# Substitutions in a nanobody against an HD domain-containing protein

The target, an HD domain-containing protein: MRERFEKLLSAVKRDGMDKLLEFIRKSDFYTAPASTRFHGAYEGGLLEHSLNVYDCLVNKWKLDNGIWHSHLDSIGEDSIVISSLLHDLCKTYYYTTEMRNKKNESGVWVQVPFYTVDDRIPYGHGEKSVMMIEEYIKLLPVERYAIRWHMGAYEPKENWNTLGLAMEKYPLVLALHEADMEATYLLEKRGD

The starting nanobody, numbered sequentially along its chain: DVQLVESGGGLVQPGGSLRLSCAASGDIFRVLIMGWYRQAPGKQRELVATITARGVAKYADSVKGRFTISRDNAKNTVYLQMNSLRPEDTAVYYCNAYIFTESFPFGRYWGQGTLVTVSS

In silico complex, binder last:
Amino acid sequence: MRERFEKLLSAVKRDGMDKLLEFIRKSDFYTAPASTRFHGAYEGGLLEHSLNVYDCLVNKWKLDNGIWHSHLDSIGEDSIVISSLLHDLCKTYYYTTEMRNKKNESGVWVQVPFYTVDDRIPYGHGEKSVMMIEEYIKLLPVERYAIRWHMGAYEPKENWNTLGLAMEKYPLVLALHEADMEATYLLEKRGD
Amino acid sequence: DVQLVESGGGLVQPGGSLRLSCAASGDIFRVLIMGWYRQAPGKQRELVATITARGVAKYADSVKGRFTISRDNAKNTVYLQMNSLRPEDTAVYYCNAYIFTESFPFGRYWGQGTLVTVSS
């Protein structure tokens, strides 16, 4: 998975990508989970999730001769790679592991590992990914909107009008969110 | 709690015209992309046309120049004007839309379909 991720990003023609890749290699990105409990709640879950989202988005972009292909055909390959593989960059330096006491089925207390949040770079979720990426590379507007709004269904209701306008303006915003949901609920194992 | 209801199908002679309608109703916050698919007997469902909330329309090659998609955002309704109909246009036509509902901001909805038969 790591080799594929780096190959895809390295092929992107964007000034500063080498420095972004260096940041990713030095970070916890390749070992971080995708969440604390449910989908991708294991070592390397973030990397796996990012690649699954890429695969789902490529299906919409090239392979599904349906509603998405006709509205994404003008989107370049670099934008597909950037928006999918980097959408959850905000989850670097975000999770940690702690041991917690829990009763097993026999009523015995045992220590079990849990992922928990230790947010070392506090921001909003989508804004944080955009901010972290743009320290190294410039995003196109379509990429910035897609990454900023990738939480989609999980945005607080006060943001829904703005989210709707973003999805109307840039179909990639809706497409990336749908790919994220497909990766989460159709491709990935649930943690307990 | 969201429904898409198609209407306007029927029997028509080759070269004739039909206008399909599809209205979205229920717990709607916002309707995004709308479109039409069709499925002929023994064939896979295929995209016919789509239209964004901003009016950007796209068409399958097989219908370009003959079909026109349009929408009325105030009524949450999409239309398909089908001109110069051919026997190969015979299919069940399905409405599709991406809709924010009051309880979930993303959902993909399908209508039940309306039959279009082009035959002499």

All structures here are computer models, and all effects on binding are predicted from them rather than measured.

1. The binder's Y98, in CDR3, lies against target I67, W68, L174 and E178, with hydrogen bonds to W68 and E178. What happens to binding when the binder carries Y to W at position 98? Binding is predicted to deteriorate, so the starting design stays. The mutant cannot be placed reliably on the target. Tryptophan lacks the tyrosine hydroxyl, and its double ring may be too large for this site.

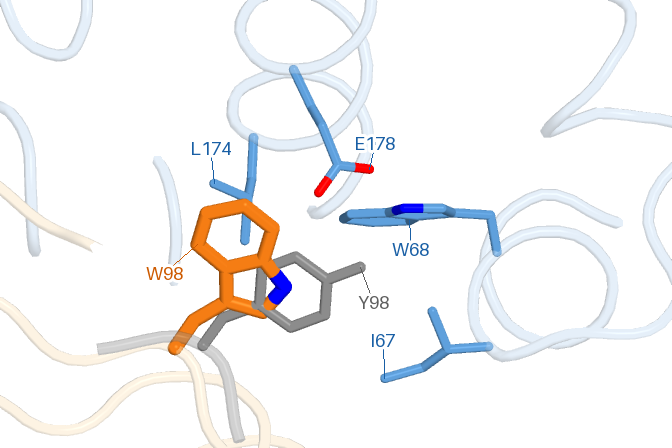
Y to W at position 98 beside target I67, W68, L174 and E178, with the old side chain gray, the new one orange and target residues blue. The close-ups each come from a single predicted structure, whose polar contacts are dashed; the discussion ignores those that don't recur across predictions.

2. The binder's T50, in CDR2, touches target I67 and hydrogen-bonds to H71, while its P105, in CDR3, rests on target A153 and W160. Do T to V at position 50 and P to F at position 105 reduce affinity? Yes, predicted affinity falls sharply, and both are discarded. No dependable complex emerges. Valine cannot make threonine's hydrogen bond, and phenylalanine may crowd the loop, but the two effects cannot be separated.

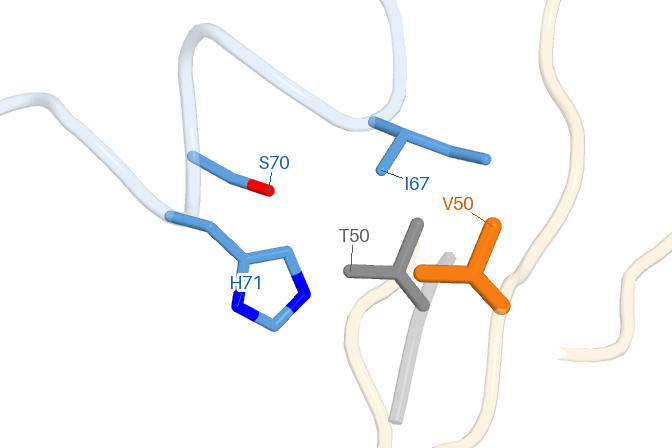
T to V at position 50, with target I67, S70 and H71.

3. The binder's A53, in CDR2, sits against target E168. Does A to V at position 53 leave binding better or worse than in the best design so far? Worse, by prediction, so alanine stays. The mutant's position on the target is uncertain, but a spot that fits a methyl group may have no room for a branched side chain.

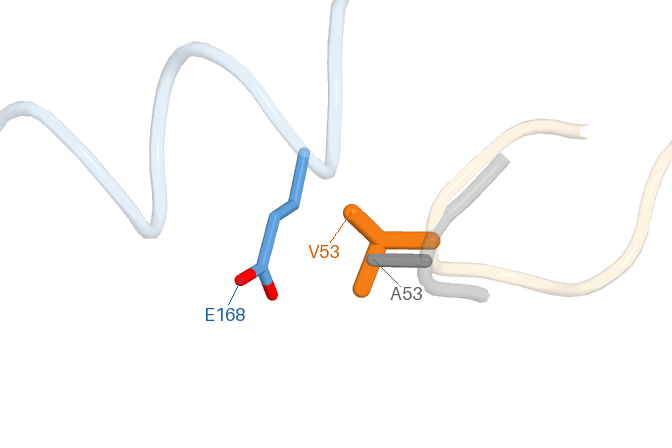
A to V at position 53, with target E168.

4. The binder's E102, in CDR3, forms a salt bridge with target K157. What happens to binding with E to F at position 102? It is expected to stay about level, and the substitution is not kept. The ring only grazes target K157 and W160, while binder F100 loses target G164 and binder F104 loses target A153. The salt bridge seems to contribute little, perhaps because it lies at the edge of the interface.

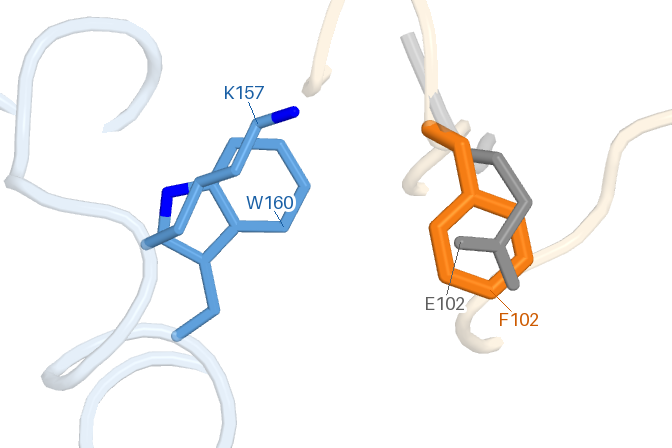
E to F at position 102, with target K157 and W160.

5. The binder's Y98 hydrogen-bonds to target W68 and E178, and its P105 contacts target A153 and W160. Do Y to H at position 98 and P to G at position 105 reduce affinity? No, they raise predicted affinity, and this mutant becomes the best design so far. H98 still meets target I67, W68 and L174, without tyrosine's hydrogen bonds, and G105 just brushes target A153. Binder I33 gains target H71 and binder F106 gains target G152, although binder F100 loses target G164 and binder R108 nears the similarly charged target K60. A smaller ring and a more flexible backbone may let CDR3 settle better, but this mutant cannot show which matters.

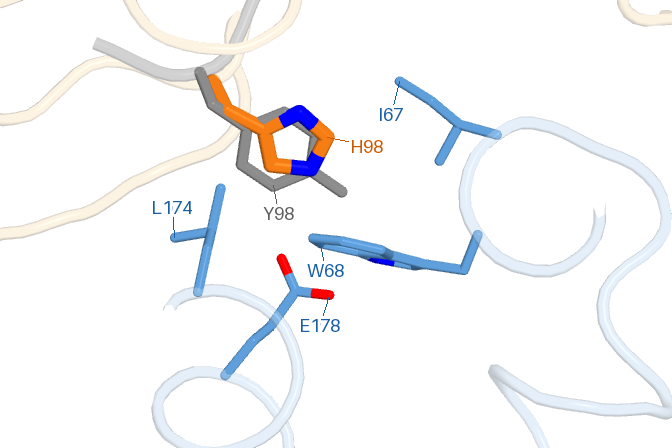
Y to H at position 98, with target I67, W68, L174 and E178.

6. The binder's F100, in CDR3, now nestles among target A153, W160 and L163. Does F to I at position 100 leave binding better or worse? Far worse in the model, so phenylalanine stays. Isoleucine makes only a glancing contact with target M167, and binder F104 picks up target L163. Being hydrophobic is apparently not enough: the shorter, branched side chain probably cannot reach the surface that the flat ring covers.

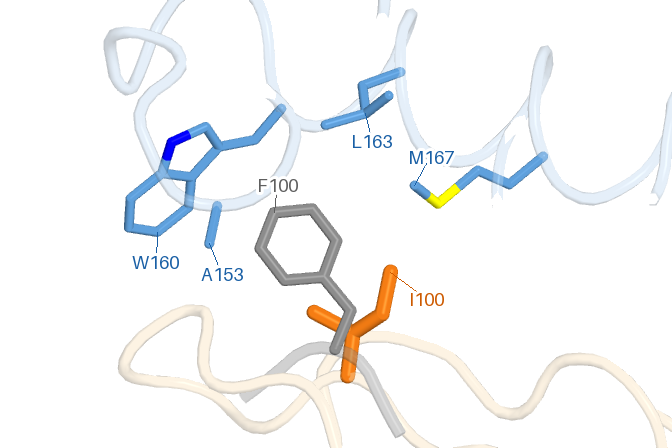
F to I at position 100, with target A153, W160, L163 and M167.

7. The binder's I33, in CDR1, contacts target I67, W68 and H71, and its F100 contacts target A153, W160 and L163. What happens to binding with I to D at position 33 and F to N at position 100? Predicted binding deteriorates severely, and neither is retained. The model finds no trustworthy arrangement. Each substitution puts a polar group against a largely nonpolar surface, where shedding water is costly, so either or both could be responsible.

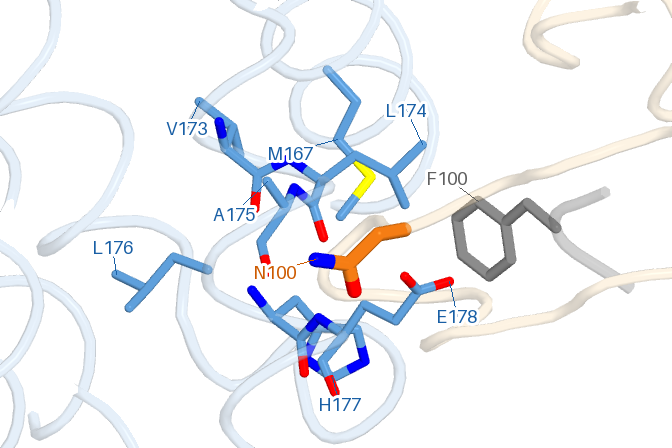
F to N at position 100, laid onto the earlier design's pose, with target M167, L174, H177 and E178.

8. The binder's R108, in CDR3, forms a salt bridge with target E178 but lies near the positive target K60. Does R to K at position 108 reduce affinity? No, it raises computed affinity, giving a new best design so far. Lysine remains near K60 but pairs with target E182 instead. Binder framework residues Y37 and L47 gain contact with target I67, including a hydrogen bond from Y37 to its backbone. Some packing is lost, between binder I33 and T50 and target H71, and between binder H98 and target L174. Since the charge is unchanged, the gain may come from the new pairing and a closer fit of the framework.

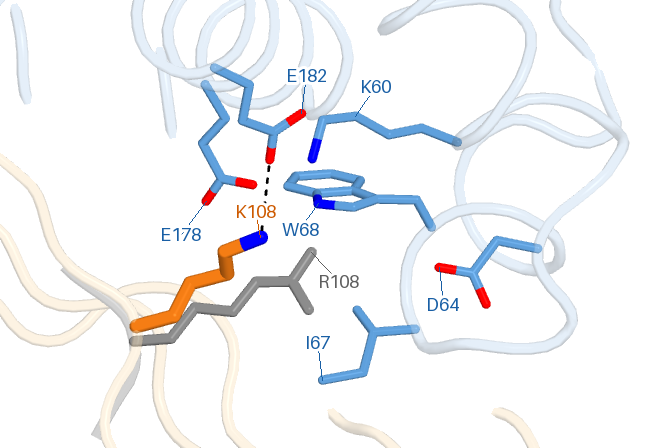
R to K at position 108, with target K60, E178 and E182.

9. The binder's F100 still lies on target A153, W160 and L163. Does F to Y at position 100 leave binding better or worse than in the best design so far? Much worse, according to the prediction, and it is dropped. There is no reliable structure to inspect. Tyrosine adds only a hydroxyl, which suggests that the ring's tip sits somewhere too tight or too nonpolar to accept one.

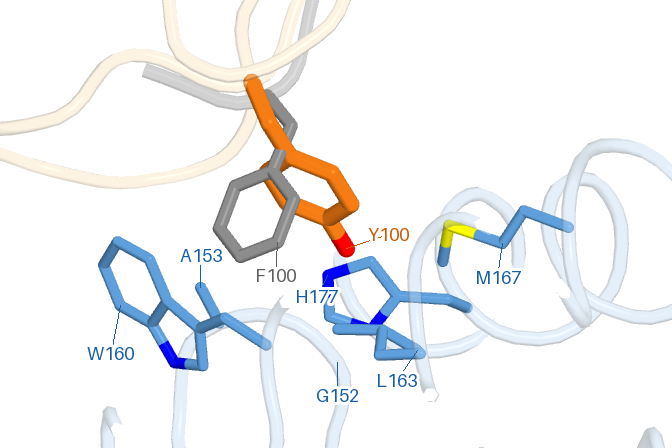
F to Y at position 100, with target G152, A153, W160, L163, M167 and H177.

10. The binder's H98 now touches target W68 and hydrogen-bonds to E178, while its F100 covers the patch around target W160. What happens to binding with H to Y at position 98 and F to I at position 100? It is predicted to weaken greatly, and the pair is rejected. The binding geometry is unresolved. Mutant 6 makes isoleucine a likely cause, though tyrosine may add to the loss.

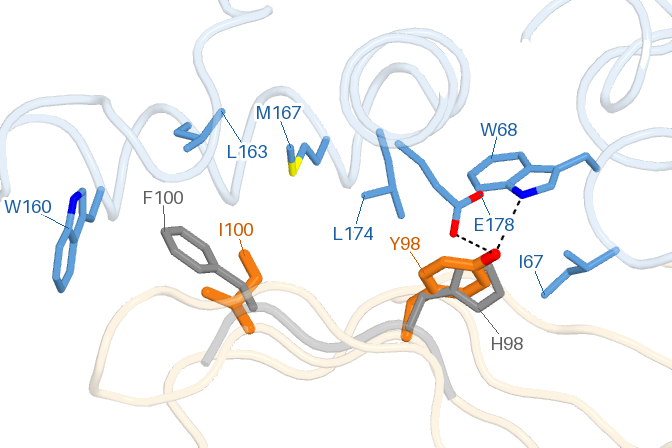
H to Y at position 98 and F to I at position 100, with target W68, W160, L163 and E178.

11. The binder's K58, in CDR2, runs along target S70 and H71 and forms a salt bridge with D73, while its E102 now only skims target K157 and W160. Do K to D at position 58 and E to D at position 102 reduce affinity? Yes, modelled affinity drops steeply, and neither is kept. D58 hydrogen-bonds to target H69 and S70, and D102 remains marginal. Target I67 gains packing from binder H98 and loses it from Y37. Reversing the charge near target D73 is the likelier cause, although it is not tested alone.

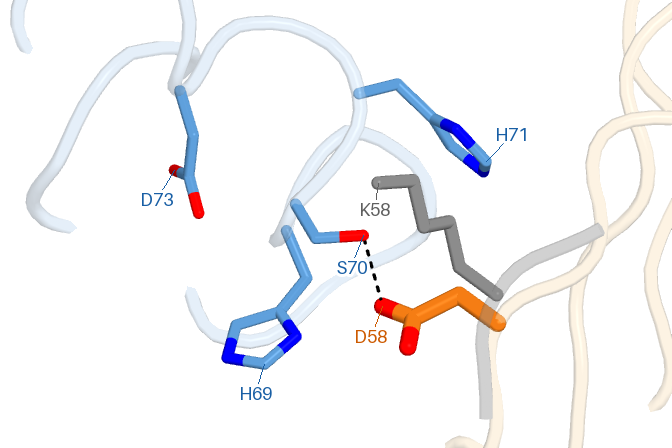
K to D at position 58, with target H69, S70, H71 and D73.

12. With lysine at position 108, the binder's F100 has the same target neighbours as before: A153, W160 and L163. Does F to I at position 100 leave binding better or worse in this setting? Predicted binding is again far worse, so F100 remains. Isoleucine scarcely reaches target M167. Binder R30 gains contacts with the target's N161 backbone and L165, and binder H98 regains target L174, but binder Y37 and L47 lose packing against target I67, as does binder F106 against target L163. The scattered gains apparently cannot replace the ring.

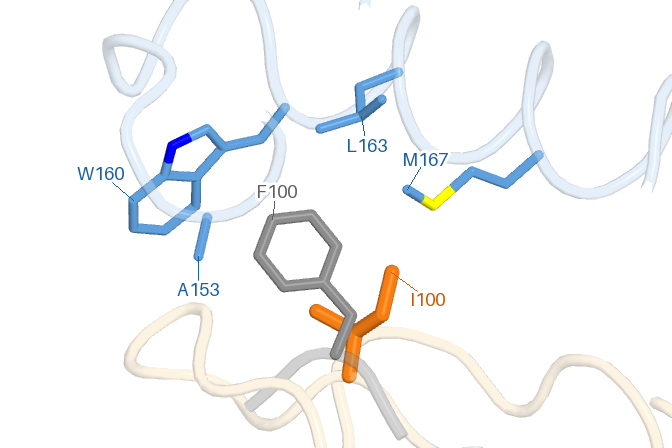
F to I at position 100, with target A153, W160, L163 and M167.

13. The binder's F100 occupies the patch around target W160, and its K108 pairs with target E182 near K60. What happens to binding with F to M at position 100 and K to Q at position 108? Binding is expected to deteriorate, and both are set aside. Methionine contacts target L163 and G164 but misses A153 and W160, and glutamine finds no lasting partner. The loss is milder than with isoleucine, perhaps because flexible methionine covers part of the patch, but the missing ring and missing salt bridge cannot be weighed separately.

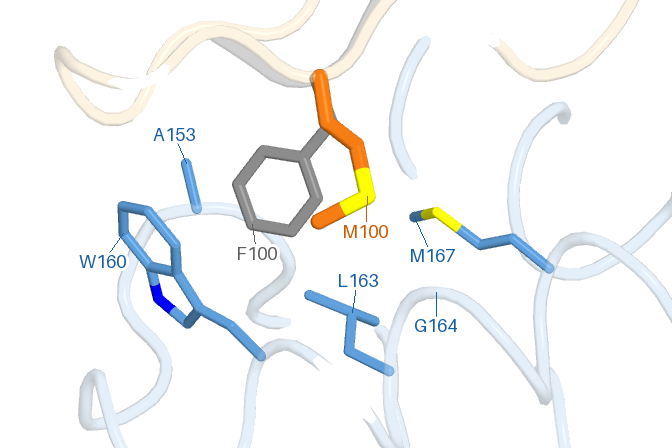
F to M at position 100, with target A153, W160, L163, G164 and M167.

14. The binder's V56, in CDR2, makes only faint contact with target H71. Does V to I at position 56 reduce affinity? No, it leaves predicted affinity about as it is, and valine stays. Isoleucine touches H71 just as lightly, so the extra carbon probably finds nothing to fill.

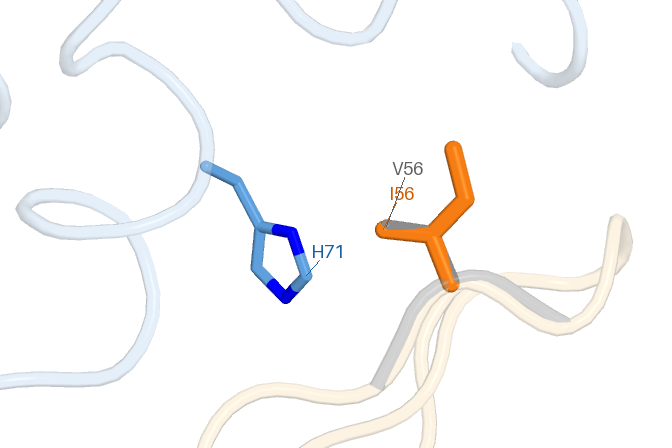
V to I at position 56, with target H71.

15. The binder's I33 rests against target I67 and W68, and its K58 meets target S70, H71 and D73. Do I to E at position 33 and K to R at position 58 leave binding better or worse? Far worse, as computed, and neither is carried forward. No convincing complex forms in the model. Arginine preserves the positive charge, so suspicion falls on the carboxylate facing nonpolar target residues. That agrees with mutant 7, though neither mutant isolates position 33.

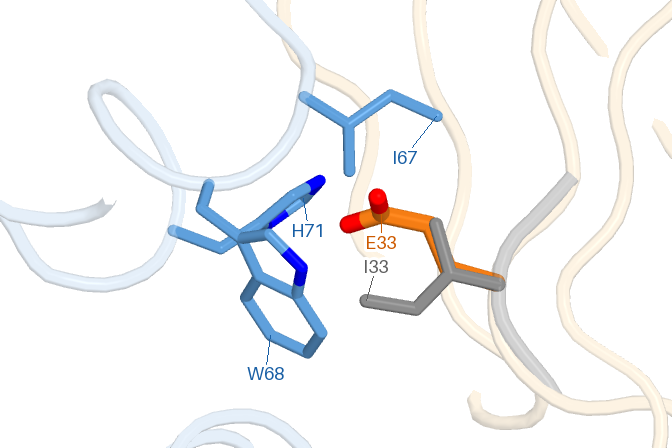
I to E at position 33, laid onto the earlier design's pose, with target I67, W68 and H71.

16. The binder's H98 contacts target W68 and hydrogen-bonds to E178. What happens to binding with H to Y at position 98 alone? It is predicted to decline, so histidine stays. Tyrosine recovers its original contacts with target I67, W68, L174 and E178, hydrogen bonds included. However, binder Y37 loses its packing against target I67, and binder K108 leaves both target K60 and its salt bridge with E182. The larger ring seems to gain local contacts at the expense of the fit elsewhere.

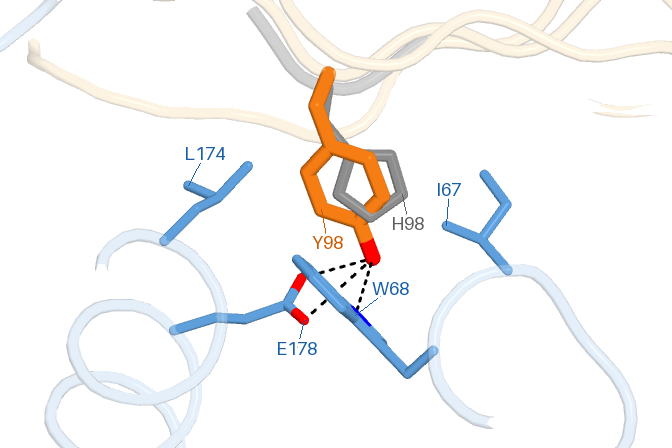
H to Y at position 98, with target I67, W68, L174 and E178.

17. The binder's F29, in CDR1, lies against target W160 and N161. Does F to V at position 29 reduce affinity? Yes, it greatly reduces predicted affinity, and F29 is retained. The model cannot settle on a placement for this mutant. Valine is probably too small to replace an aromatic ring against the target's tryptophan.

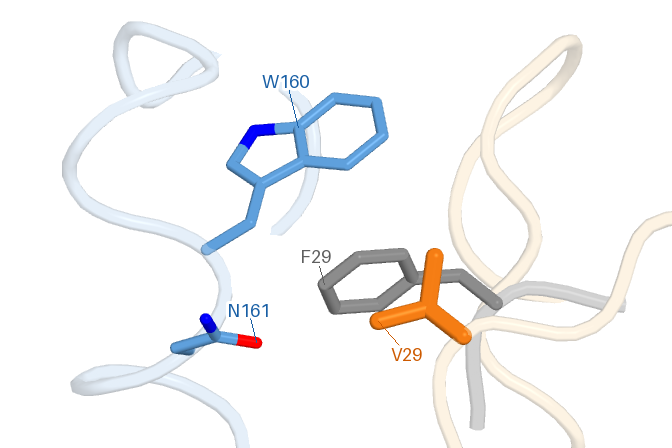
F to V at position 29, with target W160 and N161.

18. The binder's R54, in CDR2, lies along target E168 and K169. Does R to Y at position 54 leave binding better or worse than in the best design so far? Far worse, by prediction, so arginine stays. Tyrosine touches the same residues, while binder K108 gains a salt bridge with target E178 and binder K58 loses target H71. These contacts do not explain so large a drop, though losing a positive charge beside target E168 may contribute.

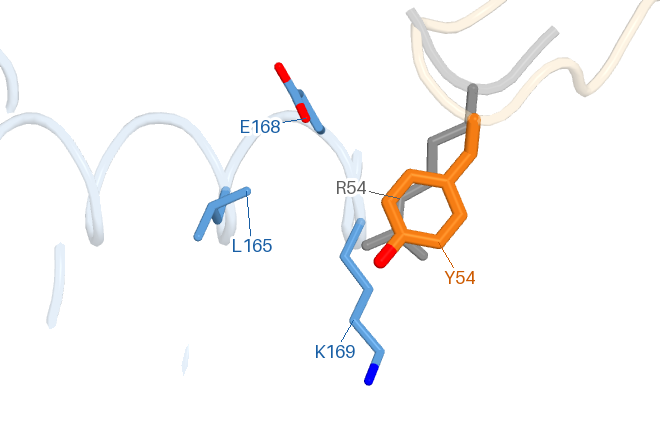
R to Y at position 54, with target L165, E168 and K169.

The best design overall carries Y to H at position 98, P to G at position 105 and R to K at position 108. It is predicted to bind far better than the starting nanobody, with moderate confidence in its modelled interface.

Its sequence: DVQLVESGGGLVQPGGSLRLSCAASGDIFRVLIMGWYRQAPGKQRELVATITARGVAKYADSVKGRFTISRDNAKNTVYLQMNSLRPEDTAVYYCNAHIFTESFGFGKYWGQGTLVTVSS

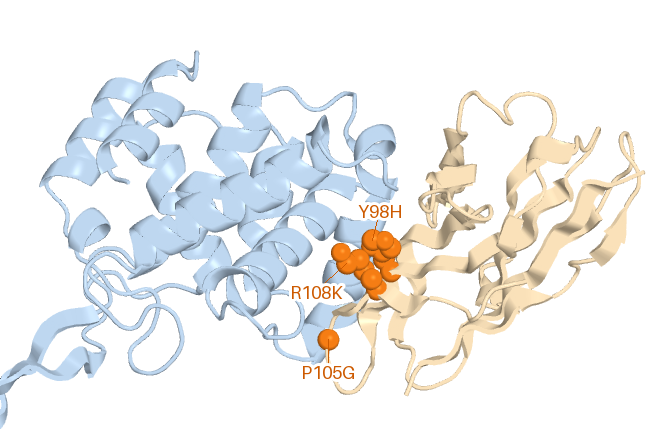
The final complex, with the target pale blue, the binder pale orange and the side chains that differ from the start as orange spheres.

The predictions favor a binder that brings phenylalanine to the surface around target W160, both at position 29 and at position 100, where the ring also covers target A153 and L163. Valine at 29 and isoleucine or tyrosine at 100 are costly. Binder L32 and F106, never varied, extend the nonpolar contact over target M167 and L174. Around target I67 and W68, the models favor histidine over larger rings at binder position 98, alongside I33, Y37 and L47. Acidic residues at position 33 look best avoided, although they appear only in paired substitutions.

Near the target's acidic residues, the predictions favor positive side chains on the binder: arginine at 54 beside E168, lysine rather than arginine at 108 beside E182, and probably lysine at 58 beside D73. Binder position 53 does better with alanine than with valine, and glycine at 105 accompanies a gain without being tested alone. The single substitutions at positions 56 and 102 make little predicted difference, and none of the mutants that enlarge a side chain improves predicted binding.